Side-chain replacements in a minibinder against a bacterial GIY-YIG domain protein

The target is a bacterial GIY-YIG domain-containing protein, and the starting design is a 68-residue minibinder. All structures and binding outcomes described here are computed, not measured.

Target sequence: MDLLLNDILYLSKEEINNSKIEFNMQAGSGGQPFLDRWLKHSERDKANGTCKDCSYWGWYGKQRNFYPGQWVFSFARMPEDEWLLISAAQIIDTPANDWADVQVLDRFIPLFGRLIIKCKKGNTFSRYVFNLSKYLDQAIVREVLPCVYSGEKFEGYDRVHLPYHRLSDIFNGRILPTYYEALKKITGVYCLTDTHTGKLYIGSATGEEGVAQRWGNYLDSKHGGNKKLIALYEQKGAEYFEKYFTYTLLEYFGLSYDTVKIIEREQYWKRCFDTIKNGYNDN

Starting design: MEKIEIEFISKDEVKLRTTEENPPGVLAVIESEIVEYWPAKYGLSPEEAREIATKLIKEYRKELEEKQ

Co-folded model of the target and the binder:
């Protein structure tokens, strides 16, 4: 059973009738997506809903479609038909040649940058602000993130391909904990790529410690205890790994999956990429 | 004591204790904690966690209506 938008917003009938929803896509024809602008703001502004250049309610002129006293729930477009709540504010004043003057609604601050809905806007023309009631029955809560969206979310095990700095962000809590928690749930076969030389290292993570613990070891030591990677580390230093290495998940399994079968898959990939002869695998 | 505490007893019994007075804030915590962390913590499928969160949200909203 799906959660609808008002299951989280908890608006009264009177509040719904006073509210608008704003679908923010991009700044002008061919312009920067509003989500990208929002992501560049400070963590404080994103959390408090005060990122002014990220929505049409800061837009002056003919497309405003809201009036003093009304509430506007401002969403930024994500891929497909998904939308991130970036602010909710009461309209205070709508001067003819300046941005709307607003007061952020403190009641909804816990949702800013965290509430993702799935919703078809439906209108392909130049209108961006609609009565909230028009969408409440179809706006499905996809997710409430545990922290403010940072632009990096877990998109599935078949899409795990990370440069060193993104892996570091995941493990140091600068990216959503769901990515890290997902890596804790699986065993698998992975590939480290030296993008400077094209050389590969194939490894596996088995047992209850999983991919997260094994990749944590690579962040700590850079070489993970592997003979040829230790030699590379001694020759090039930590900065070489930080600059050139990427981390890719080739196959994944549950934590209790047969270790012997995982090792067989690791050997398969070593043969496919010839990493003992031409890469960083010692055996 | 935390302002919002959610206790897992079983798949069919979950308890919320809260001193938080802002309903959207409580509802956000229910959804995010259960859906994001409970699958790993209690061995639930993502679908089971979502069903538990939805049930608790509806129970909390009903309690709010009864306090009026």

Two binder helices form most of the interface. On the first, Pro24 rests against target Arg107 and Phe108, Leu27 meets target Ile8, and Glu31, Ser32 and Glu36 face the target stretch from Glu143 to Pro146. On the second, Thr54, Ile57, Arg61 and Leu64 follow the target's N-terminal segment from Leu3 to Tyr10. Each variant is compared with the baseline, the best design up to that point.

1. Relative to the baseline, L27R + P39L is predicted to make a far poorer binder. Binder Leu27 lies against target Ile8, while binder Pro39 has no steady contact. The variant cannot be placed on the target with confidence. A long, charged arginine may suit the nonpolar contact badly, but the proline replacement could also be responsible.

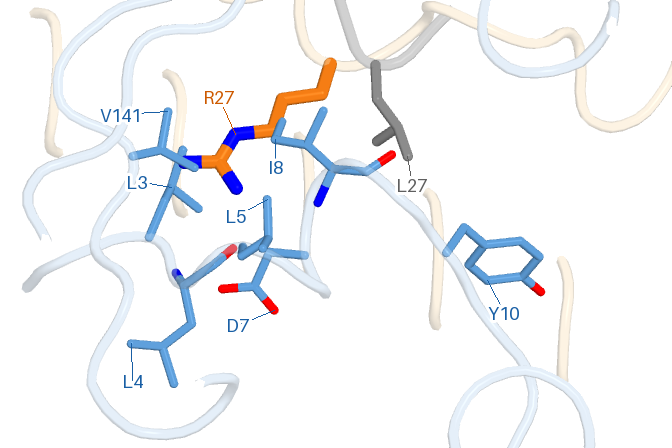
L27R is overlaid on the earlier pose near target Leu3, Ile8 and Tyr10, with the old side chain gray, the new one orange and target residues blue. Here and below, any dashes link polar atoms that lie close in one sampled model; the text follows the consensus of the predictions, so the two can differ.

2. The P24Q variant is expected to bind less tightly than the baseline. Glutamine keeps the proline's contacts with target Arg107 and Phe108, reaches Leu111, and hydrogen-bonds to Arg107 and the Leu9 backbone. Binder Arg61, however, loses its hydrogen bond to the target Asn6 backbone. Proline's rigidity near the start of the helix may be worth more than the added bonds.

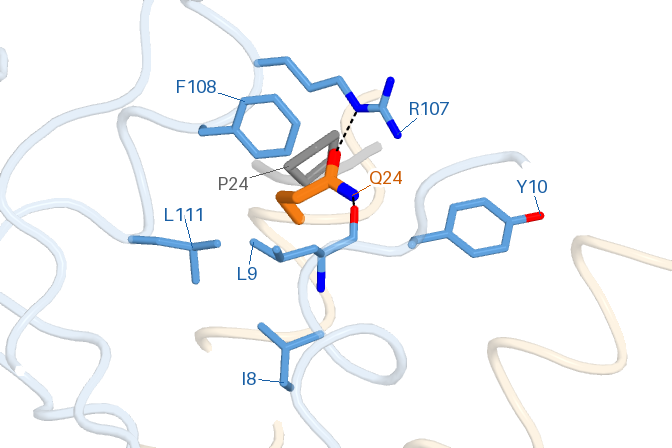
P24Q is shown with target Leu9, Arg107, Phe108 and Leu111.

3. Under S32N + L64R, the modelled interface becomes much weaker. Binder residue 32 trades a hydrogen bond to target Arg114 for one to the Val144 backbone, and binder Arg64 lies on target Tyr10 as leucine did. These modest shifts do not explain so large a loss.

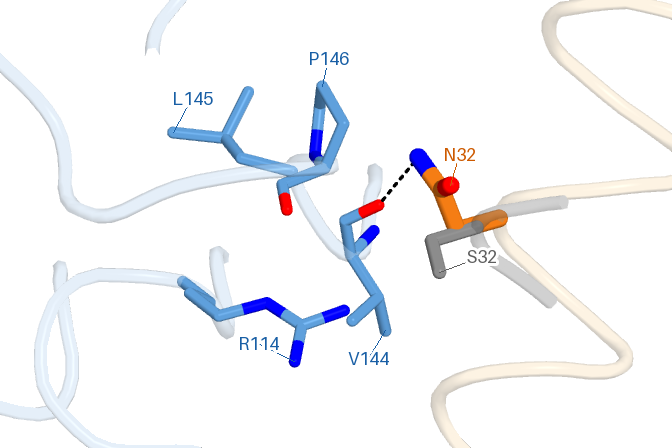
S32N is shown with target Arg114, Val144 and Pro146.

4. According to the model, E36Y likely enhances binding. Binder Glu36 holds a negative charge close to target Glu143. Tyrosine instead hydrogen-bonds to that carboxylate and packs against target Leu145 and Pro146. The gain plausibly comes from exchanging repulsion for attraction while covering nonpolar surface. E36Y enters the baseline.

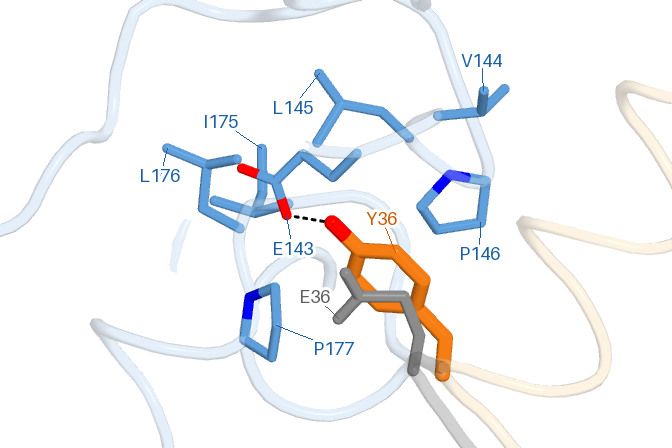
E36Y is shown with target Glu143, Leu145 and Pro146.

5. Y36I compares far worse with the baseline in predicted binding, and no reliable pose emerges. Isoleucine is hydrophobic, but it has neither tyrosine's reach nor a hydroxyl to offer target Glu143. It falls below even the version with glutamate, so merely removing the charge appears insufficient.

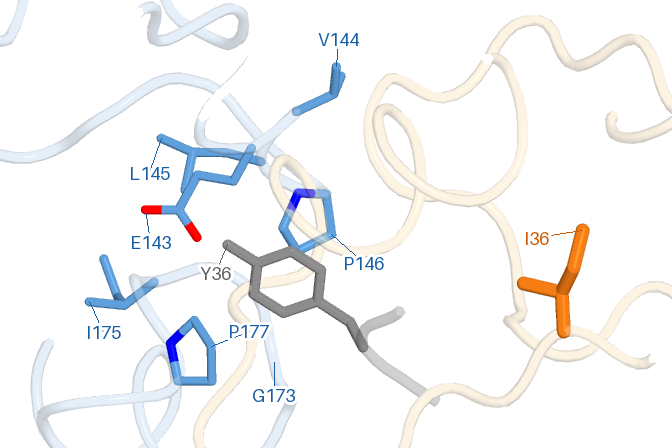
Y36I is overlaid on the earlier pose near target Glu143, Leu145 and Pro146.

6. I57F is predicted to make a far poorer binder than the baseline. Phenylalanine keeps isoleucine's contact with target Leu3 and extends to Asp7, while binder Arg61 again loses its bond to the target Asn6 backbone. The ring may be too bulky for the helix to seat properly.

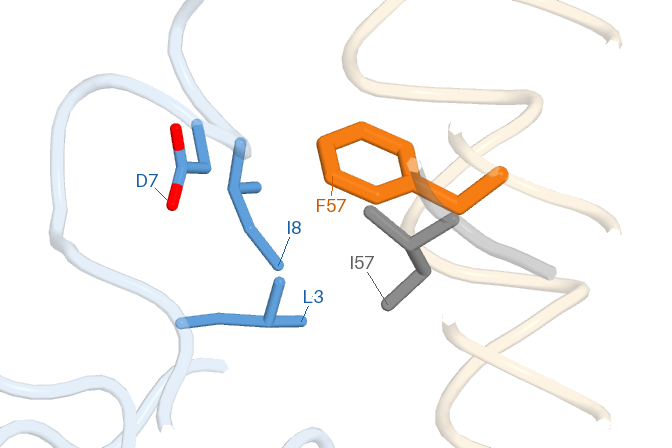
I57F is shown with target Leu3, Asp7 and Ile8.

7. The I57N + L64Q variant is expected to bind less tightly. Binder Asn57 only grazes target Leu3, Asp7 and Ile8, while binder Gln64 stays on target Tyr10. The bond from binder Arg61 to target Asn6 disappears here too. Weaker nonpolar packing at position 57 is a reasonable explanation, though the paired replacement prevents a firm assignment.

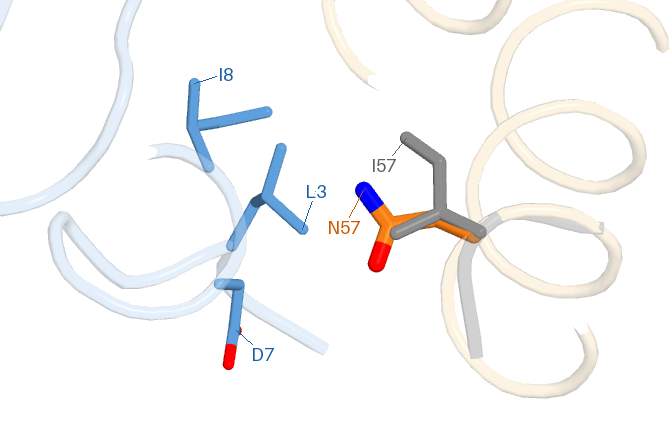
I57N is shown with target Leu3, Asp7 and Ile8.

8. With P24H + R61K + E65L, the computed interface becomes much weaker. Binder His24 hydrogen-bonds to the target Leu9 backbone, much as glutamine did, and binder Pro23 loses touch with target Tyr10. Binder Lys61 preserves arginine's contacts, including a salt bridge to target Asp7, and position 65 remains at the fringe of Tyr10. Given variant 2, losing Pro24 is a suspect, but its share is unknown.

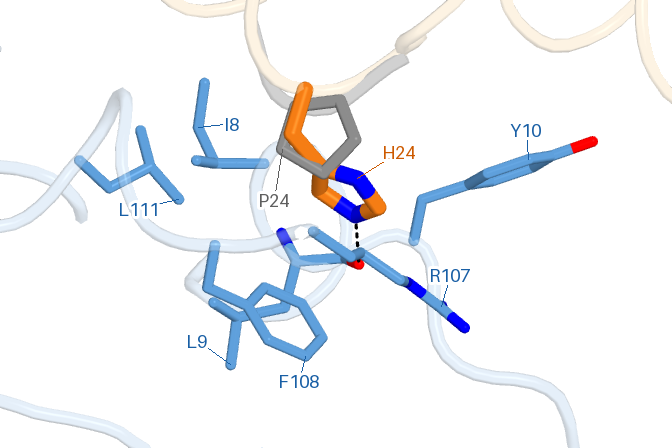
P24H is shown with target Leu9, Arg107 and Phe108.

9. The model indicates that E31W + K58R + E65D likely enhances binding. Where binder Glu31 packs only against target Val144, tryptophan spans Leu3, Glu143 and Val144. Binder residue 58 exchanges a salt bridge to target Asp7 for contact with Met1 and a hydrogen bond to the Asp2 backbone. Binder Asp65 hydrogen-bonds to target Tyr10, which glutamate only brushes, and binder Arg50 gains a salt bridge to target Glu143. Any of these could contribute, and all three replacements join the baseline.

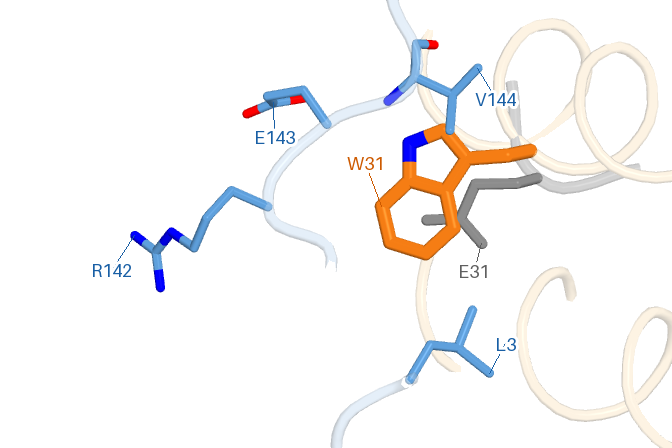
E31W is shown with target Leu3, Glu143 and Val144.

10. Set against the baseline, Y37E + P46D comes out about equal in predicted binding. Binder residue 37 gives up packing on target Pro146 for a salt bridge to Lys185. Binder Asp46, replacing a proline with no steady contact, hydrogen-bonds to the target Tyr157 backbone but sits near the like-charged Asp158. Gains and costs may cancel, and the baseline is unchanged.

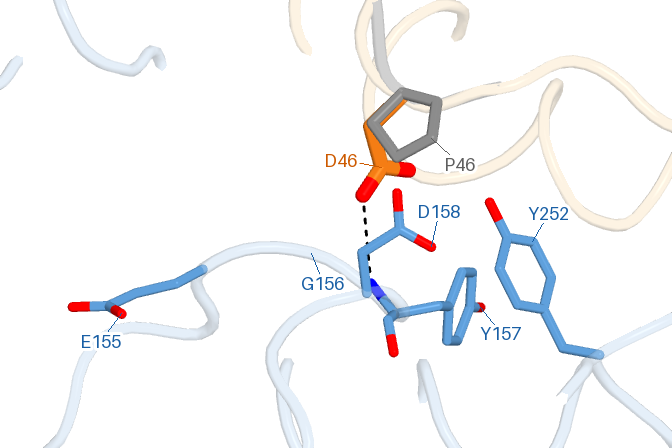
P46D is shown with target Gly156, Tyr157 and Asp158.

11. Y36K + I57L + L64W yields a far poorer predicted binder. Lysine could in principle pair with target Glu143, yet it hardly reaches it, and tyrosine's hydrogen bond and broad packing vanish. Binder Leu57 and Trp64 still contact target Leu3 and Tyr10, respectively. Variant 5 makes the loss of Tyr36 the likeliest cause, without clearing the other two.

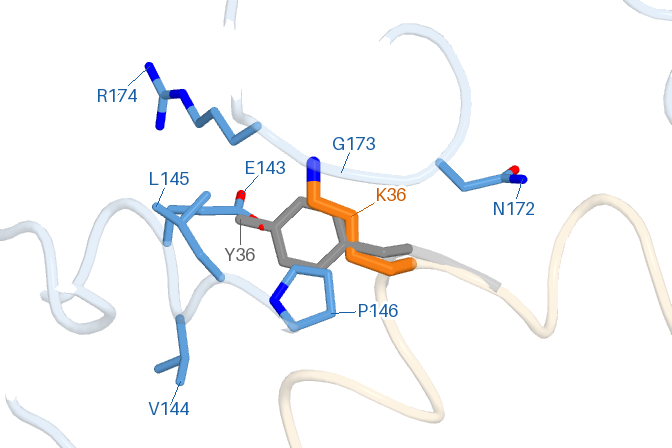
Y36K is shown with target Glu143, Pro146, Asn172 and Gly173.

12. The A28F + R61K variant is expected to bind less tightly than the baseline. Binder Phe28 packs against target Pro110, Arg114 and Val144, which alanine scarcely touches, but binder Ser32 loses its hydrogen bond to Arg114. Binder Lys61 keeps the salt bridge to target Asp7 while dropping arginine's bonds to the Asn6 and Asp7 backbone. Crowding by the ring or lysine's more limited hydrogen bonding could be at fault.

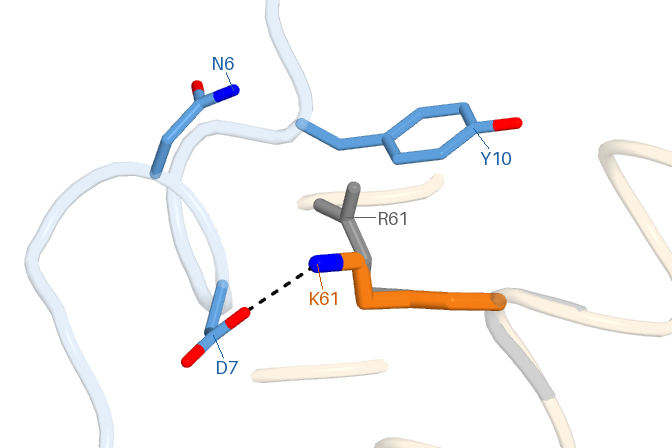
R61K is shown with target Asn6, Asp7 and Tyr10.

13. Under G25L + L27A, the modelled interface becomes stronger. Binder Leu25 packs against target Pro110, which glycine barely meets, and the smaller binder Ala27 still contacts target Ile8. Binder Arg58 also forms a salt bridge to target Asp7. Added nonpolar contact, a steadier helix without glycine, or a closer fit at position 27 could each help. Both replacements are carried forward.

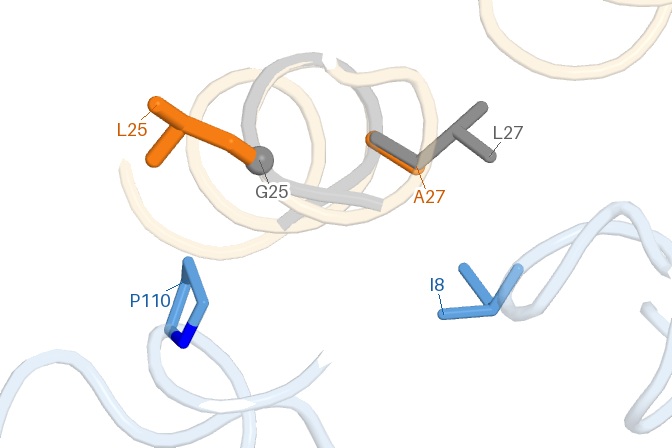
G25L and L27A are shown with target Pro110 and Ile8.

14. By the model's account, S32L likely has little effect on binding. Leucine adds target Val144 to serine's contact with Pro146, and binder Trp31 gains a hydrogen bond to target Glu143, but binder Tyr36 loses its packing on target Leu145. The changes may offset one another, and serine is retained.

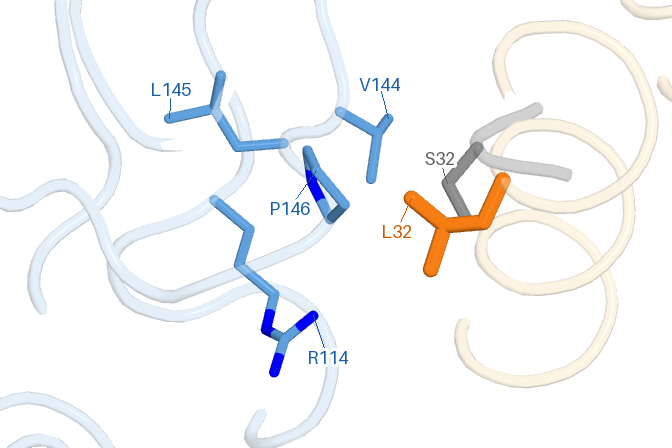
S32L is shown with target Val144, Leu145 and Pro146.

The best design is variant 13, which carries G25L + L27A + E31W + E36Y + K58R + E65D. It has a confidently modelled interface and is predicted to bind far better than the starting design.

Final design: MEKIEIEFISKDEVKLRTTEENPPLVAAVIWSEIVYYWPAKYGLSPEEAREIATKLIREYRKELDEKQ

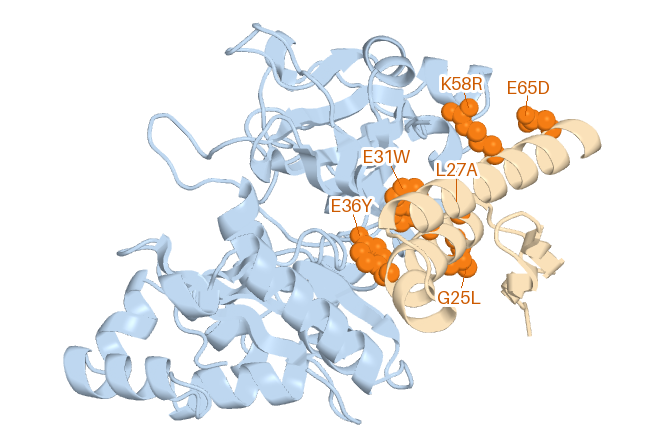
The whole final complex is shown with the target pale blue, the binder pale orange and the side chains that differ from the start as orange spheres.

For this target, the predictions most clearly favor tyrosine at binder position 36, hydrogen-bonding to target Glu143 and packing against Leu145 and Pro146. They also favor proline at 24, against target Arg107 and Phe108, and a medium-sized aliphatic isoleucine at 57, against target Leu3. Support is less direct, coming from combined replacements, for binder Trp31 across target Leu3 and Val144, Leu25 on target Pro110, a small Ala27 beside target Ile8, arginines at 58 and 61 pairing with target Asp7, and Leu64 and Asp65 at target Tyr10. Binder position 32 accepts serine or leucine.

The predictions disfavor glutamate or isoleucine at binder position 36, glutamine at 24 and phenylalanine at 57. Arginine at 27, lysine at 36 or 61, asparagine at 32 or 57 and phenylalanine at 28 are also suspect, although each appears only alongside other replacements. Extra contacts alone do not ensure better predicted binding, particularly when existing ones are lost elsewhere.